# Designing an antibody against a YCII-related protein

The target is a YCII-related domain-containing protein from the Terrabacteria group. Its site is a mostly helical surface formed by two separate stretches of sequence. All structures and binding effects here come from computation, with nothing measured.

Target sequence: MALFAVAITFVEDEERRLKVRPTHREYLQTLLDAGKLHESGPYTDDSGALLIYDAENEAEVKEIVANDPYTAGGVIGDTTIKEWNVVFSRMKG

Starting antibody Fv: VH: QVQLVQSGSELKKPGASVRISCKASGYTFKDHFMNWVRQAPGQGLEWMGWINDLWDLTTYAQAFTGRFVFSLDTSVNTAYLQINSLEAGDTAVYYCARRIGYPPSALDYWGQGTLVTVSS VL: QSALTQPPSASGSPGQSVTISCTGTSSDIAGGLPVSWYQQHPGSAPKLIIYEASKRPSGVPDRFSGSKSGNTASLTVSGLQAEDEADYYCSSAASGGRAVFGGGTKLTVL

Co-folded model of the target and the binder:
């Protein structure tokens, strides 16, 4: 298992994003409960979001992103996936 | 059994409008994307876009952002494609097709197609 | 965005195997978005035969198989039969919740 930093940008269509967002948040809750989502949130300027996934490999992360309602709903502009080494953290365990 | 049943063929003059229906049965209509696909005579498949009730969203392919209008009537589980200001180049078979929601892309059930012929 | 590229035709003899390619870009196939394949006989609606690059819907014979590598997806039809003569289209999800089709490949069984 490894941590992956996923940065997404939102398309410039706030109405679309807000309509899909409840479904997206339900999906993220299922990932959080399954231990696959470490943490996530939109940037304060609403330009995009950072999502930290706990996954076996990048292929699993691509599948997680592909199944995200934001993908099907056309909310995501660009996606960047990077495997992430946590050197400093406030969180234990 | 999932079925998509489309209205019958249409013969129209340029400048007229047409409305094609696609009645769905055998699944929860609200949870899926209804796609429209065009096939001109002797040509390939051309994705036109989708409409979805769950999010109240419509997405058109760029070529179809003008005269083509998708709508739904969820009380009768029916999707509609309206084509306004018909041109001869609109002569084609139009299909409705259901998309599996996640991941997006597979069109697992198709209507039988509706031929629209536009001639002077 | 550009359509997916397929060869316009392919052929094989009964019992042989034929592979049809579908080449996309980093914004669709190479970007990890799912690929599907459709079979269309003349006068009929298309039928889904492969989804998520390599999965078969119920009722599709196992002589139809799919794979993906890099920006290219492949459909292989083994044990060719006369009924396999049809047009074959690939499709991929694309950014913005959109989809694209390839130009289609006419498969002839000789």
């Amino acid at each position: 298992m490894a941590l992956f930093a996923v940065a997404i940008t939102f398309v410039e269509d706030e109405e679309r994003r807000l309509k899909v967002r409840p479904t997206h948040r339900e999906y993220l809750q299922t990932l959080l409960d399954a231990g696959k989502l470490h943490e996530s949130g939109p940037y304060t300027d609403d330009s995009g979001a950072l999502l930290i996934y706990d996954a076996e490999n990048e292929a699993e992360v691509k599948e997680i992103v592909a199944n995200d309602p934001y993908t099907a709903g056309g909310v995501i502009g660009d996606t960047t996936i990077k495997e992430w080494n946590v050197v400093f953290s406030r969180m234990k365990g | 059994q999932v079925q998509l049943v489309q209205s019958g063929s249409e013969l129209k003059k340029p400048g007229a409008s047409v409305r094609i229906s696609c009645k769905a049965s055998g699944y929860t209509f609200k949870d899926h994307f209804m796609n429209w696909v065009r096939q001109a005579p002797g040509q390939g498949l051309e994705w036109m876009g989708w409409i979805n009730d769950l999010w109240d969203l419509t997405t058109y392919a760029q070529a179809f952002t003008g005269r083509f209008v998708f709508s739904l009537d969820t009380s009768v589980n029916t999707a509609y494609l309206q084509i306004n200001s018909l041109e001869a180049g609109d002569t084609a078979v139009y299909y409705c097709a259901r998309r599996i929601g996640y991941p997006p892309s597979a069109l697992d059930y198709w209507g039988q197609g509706t031929l629209v012929t536009v001639s002077s | 965005q550009s359509a997916l590229t397929q060869p316009p035709s392919a052929s094989g003899s009964p019992g042989q195997s034929v592979t049809i390619s579908c080449t996309g870009t980093s914004s669709d196939i190479a970007g990890g978005l799912p690929v599907s394949w459709y079979q269309q006989h003349p006068g009929s609606a298309p039928k889904l035969i492969i989804y998520e690059a390599s999965k078969r819907p119920s009722g599709v014979p196992d002589r139809f198989s799919g794979s993906k590598s890099g920006n290219t997806a492949s459909l292989t039809v083994s044990g060719l039969q006369a009924e396999d003569e049809a047009d074959y289209y690939c499709s991929s999800a694309a950014s913005g919740g959109r989809a694209v089709f390839g130009g289609g490949t006419k498969l002839t069984v000789l």

Numbering is sequential along each chain, and CDR-H and CDR-L denote the heavy-chain and light-chain binding loops. Each mutant is built on and compared with the baseline, the best design so far.

Initially, heavy-chain Trp55 in CDR-H2 nestles among target Lys19, Val20, Thr23, Pro69, Ala72 and Gly73, hydrogen-bonding to Thr23. Heavy-chain Asp56 forms a salt bridge with target Lys19, and heavy-chain Leu57 rests against target Arg16 and Lys19.

## Heavy-chain D56L, L57G, Y102V and P104T

This mutant is predicted to outbind the baseline: agree or disagree? Disagree; it fares far worse, with no reliable placement on the target. CDR-H2 gives up Asp56's charge and Leu57's side chain, while CDR-H3 loses the ring that lay on target Pro69. Any of these could matter.

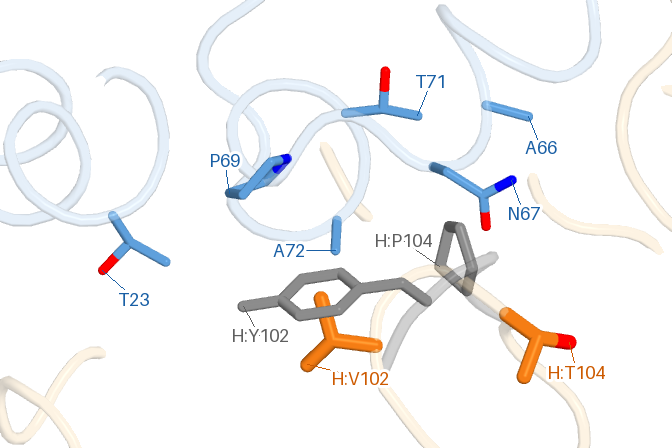
Heavy-chain Y102V and P104T are overlaid on the baseline pose near target Ala66, Pro69 and Ala72, with old side chains gray, new ones orange and target residues blue. Dashes in these pictures mark polar contacts in a single prediction; some don't hold up in repeat predictions, and the text doesn't count them.

## Heavy-chain D56N, G101R, Y102S and P104T

Do these changes bring stronger predicted binding? No, it weakens. Neutral heavy-chain Asn56 keeps a backbone hydrogen bond to target Lys19 but loses the salt bridge. In CDR-H3, position 102 trades packing on target Pro69 for a hydrogen bond to Ala66's backbone, apparently too little compensation.

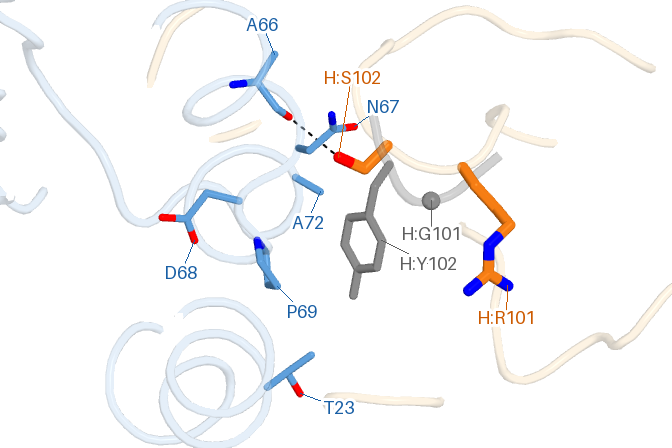
Heavy-chain Y102S and G101R appear with target Ala66, Pro69 and Ala72.

## Heavy-chain W55H and L57D, light-chain A30D and G96H

Were the binder to carry these changes, how would it fare? Likely far worse than the baseline. The model finds no dependable pose. Smaller, more polar side chains replace heavy-chain Trp55 and Leu57, plausibly undermining their packing. Both light-chain positions previously only graze the target.

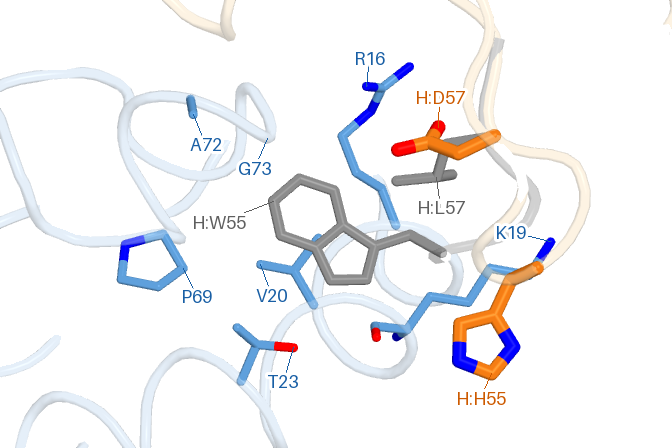
Heavy-chain W55H and L57D are overlaid on the baseline pose near target Arg16, Lys19 and Thr23.

## Heavy-chain N52F, Y102F and P103T

How do these changes affect predicted affinity? They probably raise it, and this mutant becomes the baseline. Without its hydroxyl, the ring at heavy-chain 102 moves from target Pro69 to Thr23 and Ala72, whose methyl groups may suit it. Heavy-chain Phe52 and Thr103 make no lasting contact, and several older contacts fade, including heavy-chain Thr58's backbone hydrogen bond to target Arg16. No single change can take the credit.

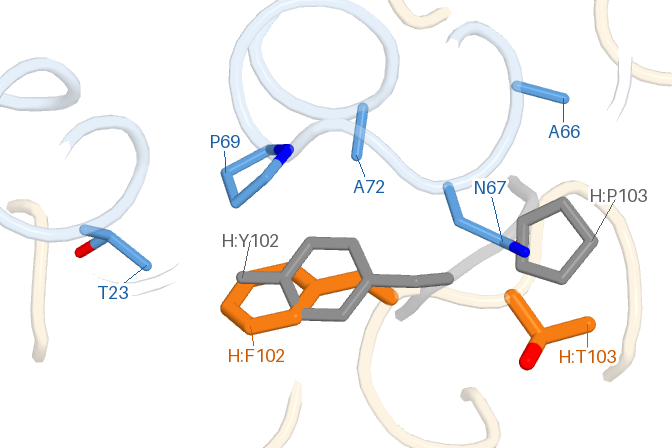
Heavy-chain Y102F and P103T appear with target Thr23, Ala66, Pro69 and Ala72.

## Heavy-chain L57Y, light-chain A30Q and G96Y

This mutant should beat the baseline: agree or disagree? Disagree; predicted binding is far worse. Heavy-chain Tyr57 gains hydrogen bonds to target Asp13 and Arg16 but stops packing against Lys19. In CDR-L3, Tyr96 reaches target Val11 and Arg16, while position 30 in CDR-L1 loses its backbone hydrogen bond to target Lys62. New contacts need not mean a better fit.

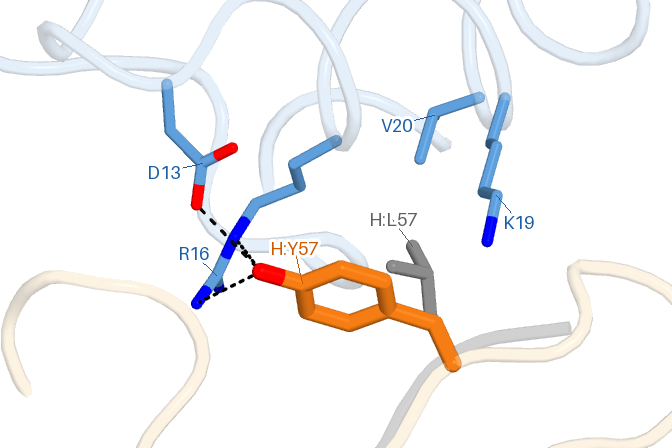
Heavy-chain L57Y appears with target Asp13, Arg16 and Lys19.

## Heavy-chain T58D and I100L, light-chain A30G

Does this set strengthen modelled binding? No; it roughly matches the baseline, which stays. Heavy-chain Asp58 restores the backbone hydrogen bond to target Arg16, while light-chain Gly30 loses the one to target Lys62. The two may cancel, and heavy-chain 100 makes no stable contact either way.

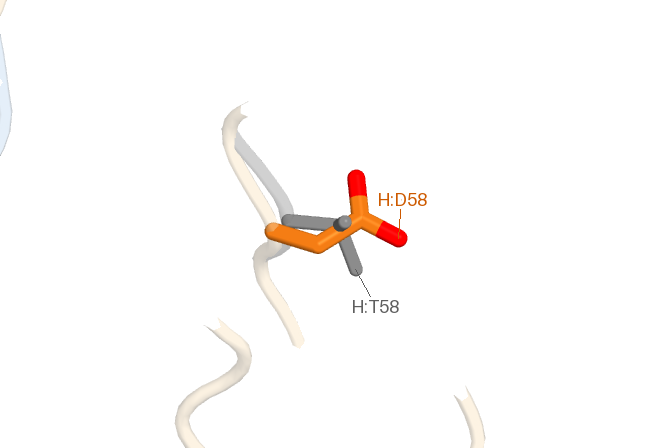
Heavy-chain T58D is shown, with no target residue near enough to draw.

## Heavy-chain T59F, R99Y, F102S and P104G

How would a binder carrying these changes fare? Likely far worse. In CDR-H2, Phe59 cannot replace threonine's hydrogen bond to target Arg16. In CDR-H3, little Ser102 abandons target Thr23 and Ala72. Contacts gained elsewhere apparently cannot offset these losses.

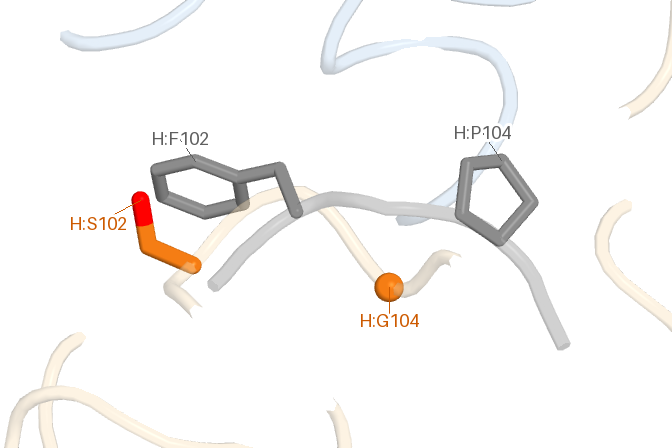
Heavy-chain F102S and P104G are shown with the old binder overlaid on the new pose and no target residue near enough to draw.

## Heavy-chain L57Y, T58Q and T59Y, light-chain P34L

What happens to predicted affinity here? It probably drops sharply. Heavy-chain Tyr57 again leaves target Lys19, and heavy-chain 59 loses its hydrogen bond to target Arg16. Leu34 in CDR-L1 gains packing on target Glu63 and Ala66, but bulky rings seem ill-suited to this end of CDR-H2.

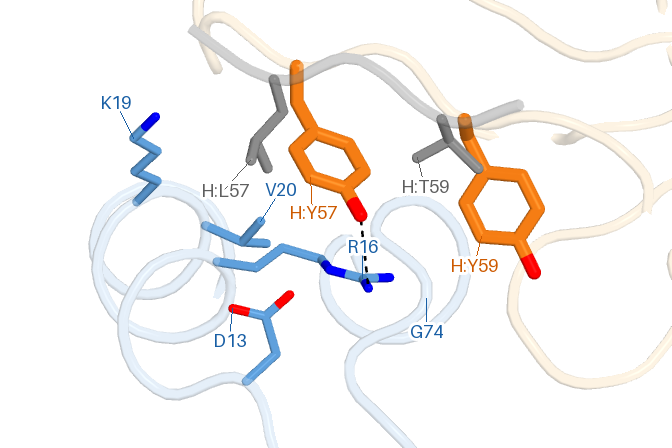
Heavy-chain L57Y and T59Y appear with target Arg16, Lys19 and Gly74.

## Heavy-chain L54K and T58D, light-chain D28N and P34G

This mutant is expected to bind better: agree or disagree? Agree, and it becomes the baseline. Heavy-chain Asp58 regains the backbone hydrogen bond to target Arg16, and heavy-chain Lys54 brushes target Thr23. Light-chain Asn28 and Gly34 make no firm contact, but light-chain Leu33 now settles against target Glu63, Ala66 and Asn67. Replacing proline with flexible glycine may let CDR-L1 adjust. T58D also features in the earlier tie, so it may not be enough alone.

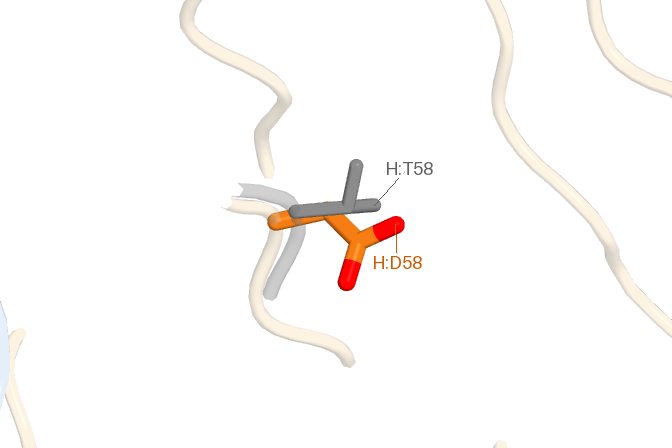
Heavy-chain T58D is shown, with no target residue close enough to include.

## Heavy-chain F52V and A106G, light-chain G34Y

Does this combination bring stronger computed binding? No, it weakens. Light-chain Tyr34 reaches target Ala66, but neighbouring Leu33 loses target Asn67, perhaps through crowding. Neither heavy-chain position holds the target, so contacts do not reveal their part.

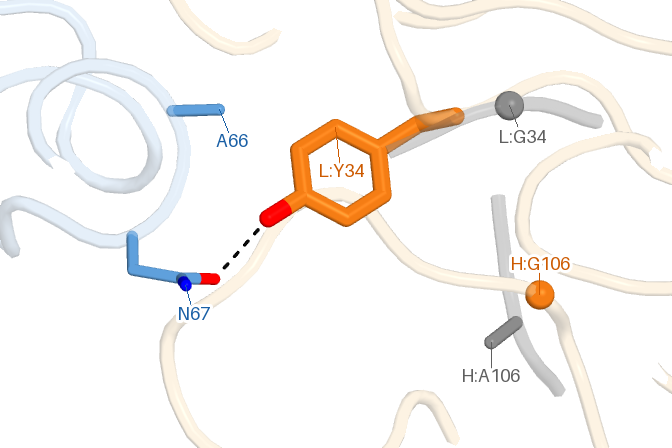
Light-chain G34Y and heavy-chain A106G appear with target Ala66 and Asn67.

## Heavy-chain D58R and T59E, light-chain L33W

With these changes, how would the binder compare? Likely worse than the baseline. Heavy-chain Glu59 forms a salt bridge with target Arg16, but heavy-chain Arg58 loses the backbone hydrogen bond and puts like charges near each other. Light-chain Trp33 keeps target Ala66 and trades Glu63 and Asn67 for Thr71, possibly a poorer fit.

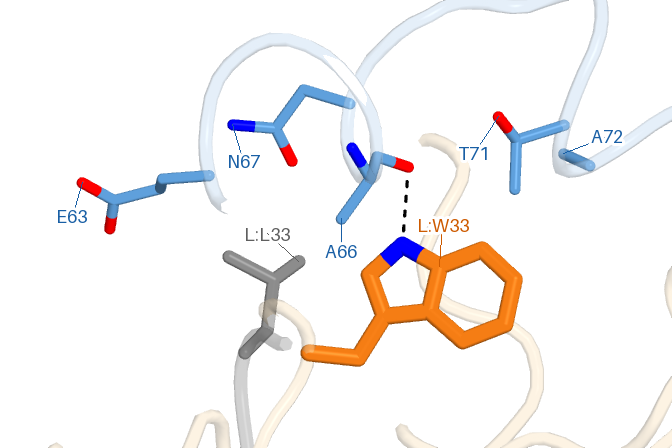
Light-chain L33W appears with target Glu63, Ala66, Asn67 and Thr71.

## Heavy-chain D53E, W55F and R99L, light-chain G97M

How does modelled affinity respond? It probably falls steeply. Heavy-chain Phe55 still fills the nonpolar patch but lacks tryptophan's ring NH for bonding to target Thr23. Met97 in CDR-L3 gains target Ala72, while heavy-chain Asp58 loses its bond to target Arg16 and light-chain Leu33 slips off target Glu63 and Ala66.

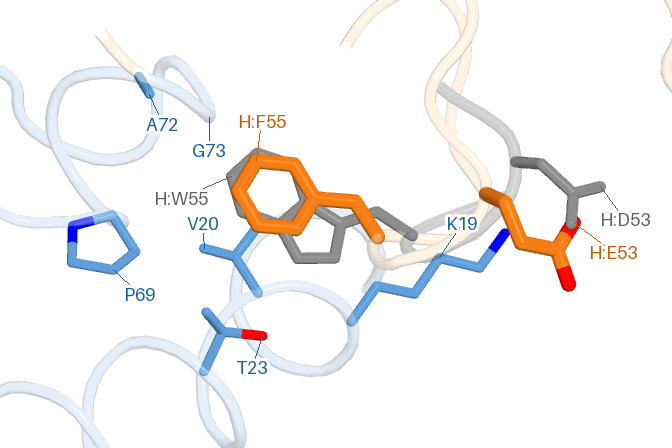
Heavy-chain W55F and D53E appear with target Val20, Thr23 and Pro69.

## Heavy-chain W55H and D56R, light-chain G32S

This mutant should outperform the baseline: agree or disagree? Disagree; it is predicted to bind far worse, and its placement is uncertain. Heavy-chain His55 offers less packing surface, and heavy-chain Arg56 would likely repel target Lys19, which aspartate attracts.

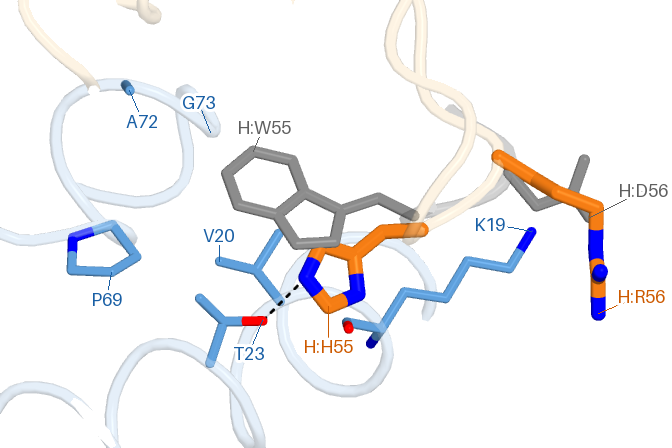
Heavy-chain W55H and D56R appear with target Lys19, Val20 and Thr23.

## Heavy-chain W55V, D56Y and T59D, light-chain G96T

Is stronger binding predicted with these changes? No, it weakens greatly, and no trustworthy pose emerges. Valine at heavy-chain 55 is probably too short to span target Val20 and Pro69, and tyrosine at 56 offers target Lys19 no countercharge.

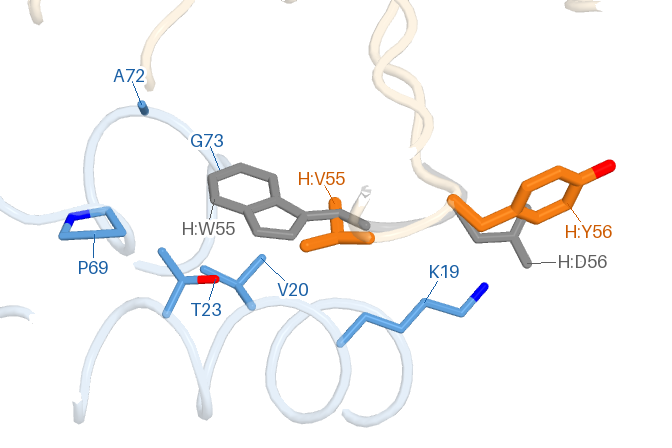
Heavy-chain W55V and D56Y are overlaid on the baseline pose near target Lys19, Val20 and Pro69.

## Heavy-chain D53E, W55F and D58E, light-chain G97A

Were these changes made, how would the binder do? Likely far worse. Heavy-chain Phe55 keeps its packing but again lacks the hydrogen bond to target Thr23. Heavy-chain Glu58 preserves the charge yet loses the backbone bond to target Arg16, suggesting that geometry matters too. Light-chain Leu33 also leaves target Glu63 and Asn67.

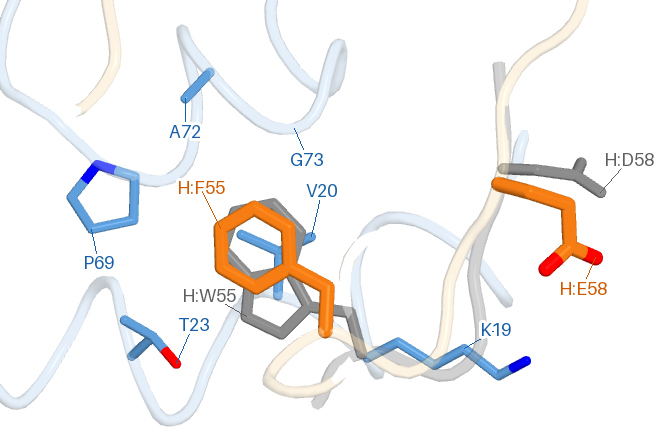
Heavy-chain W55F and D58E appear with target Lys19, Thr23 and Pro69.

## Heavy-chain W55I and D56W, light-chain G97H

How does this set alter computed affinity? It probably lowers it greatly, leaving no convincing pose. Heavy-chain Ile55 lacks the broad ring and its hydrogen-bond donor. Putting tryptophan next door removes the salt bridge to target Lys19 and appears to be no substitute.

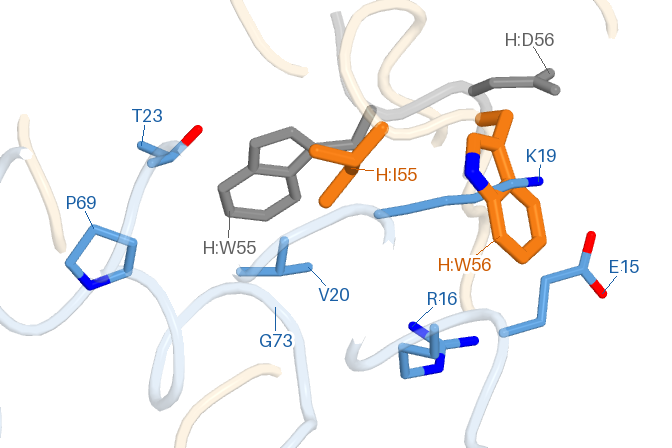
Heavy-chain W55I and D56W are overlaid on the baseline pose near target Lys19, Val20 and Thr23.

## Heavy-chain W55G and L57N, light-chain G31A

This mutant is predicted to bind more tightly: agree or disagree? Disagree; it fares far worse and cannot be placed reliably. Heavy-chain Gly55 has no side chain to pack, and polar Asn57 probably suits the carbon stems of target Arg16 and Lys19 less than leucine does.

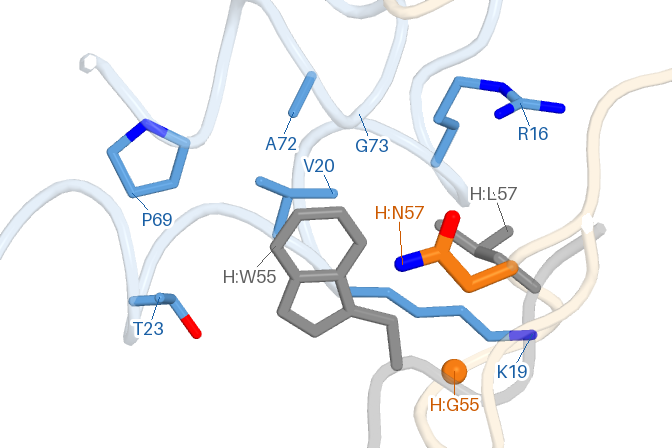
Heavy-chain W55G and L57N are overlaid on the baseline pose near target Arg16, Lys19 and Thr23.

## Heavy-chain W55F, light-chain G32H and L33M

Do these changes improve predicted binding? No, it weakens. Heavy-chain Phe55 loses target Pro69 and the hydrogen bond to Thr23, and light-chain Met33 keeps none of leucine's packing. New heavy-chain contacts with target Ala66, Pro69 and Ala72 seem insufficient to compensate.

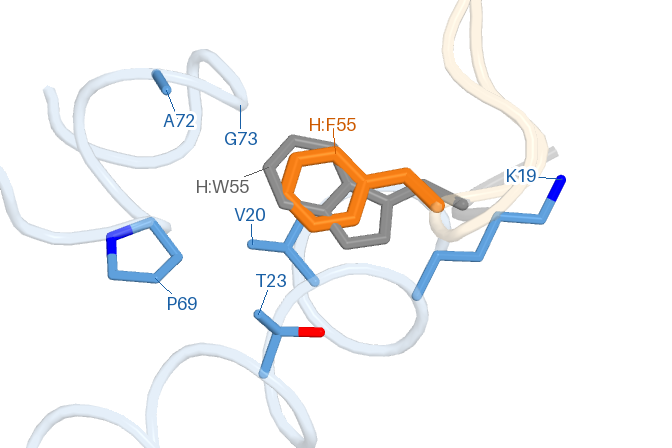
Heavy-chain W55F appears with target Val20, Thr23, Pro69 and Gly73.

## What this target wants from a binder

The best design carries heavy-chain N52F, L54K, T58D, Y102F and P103T with light-chain D28N and P34G. It is predicted to bind far better than the start, with a confidently modelled interface.

Final sequence: VH: QVQLVQSGSELKKPGASVRISCKASGYTFKDHFMNWVRQAPGQGLEWMGWIFDKWDLDTYAQAFTGRFVFSLDTSVNTAYLQINSLEAGDTAVYYCARRIGFTPSALDYWGQGTLVTVSS VL: QSALTQPPSASGSPGQSVTISCTGTSSNIAGGLGVSWYQQHPGSAPKLIIYEASKRPSGVPDRFSGSKSGNTASLTVSGLQAEDEADYYCSSAASGGRAVFGGGTKLTVL

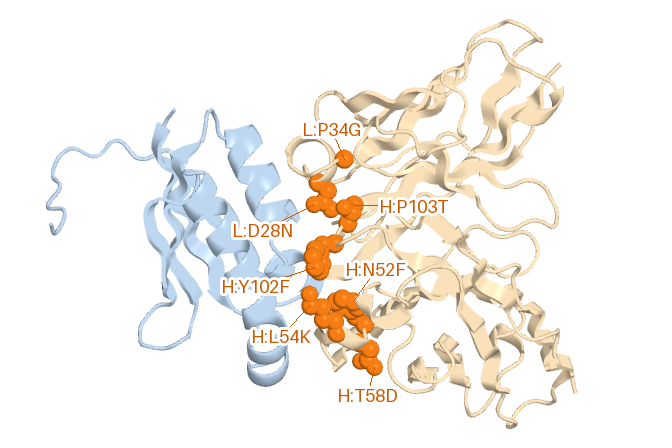
The final complex shows the target in pale blue, the binder in pale orange and side chains differing from the start as orange spheres.

Because changes come in groups, the preferences at each position are inferences. The predictions favor an interface centred on heavy-chain CDR-H2. Trp55 supplies a large ring over target Val20, Thr23, Pro69 and Gly73, plus a hydrogen bond to Thr23, and Trp50 also covers Gly73. Asp56 supplies a negative charge for target Lys19, and Leu57 supplies nonpolar packing against target Arg16 and Lys19. Short, polar Asp58 and Thr59 hydrogen-bond to target Arg16, the former through a backbone bond.

Beyond that loop, the predictions favor an aromatic ring at heavy-chain 102, with phenylalanine against target Thr23 and Ala72. They also favor light-chain Leu33 against target Glu63, Ala66 and Asn67, with a small, flexible neighbour at 34.

They disfavor shrinking heavy-chain 55 or 102, removing the negative charge at 56, replacing Leu57 with glycine or a polar residue, and putting bulky rings at 57 or 59. New contacts at the edges generally do not make up for disturbing this core.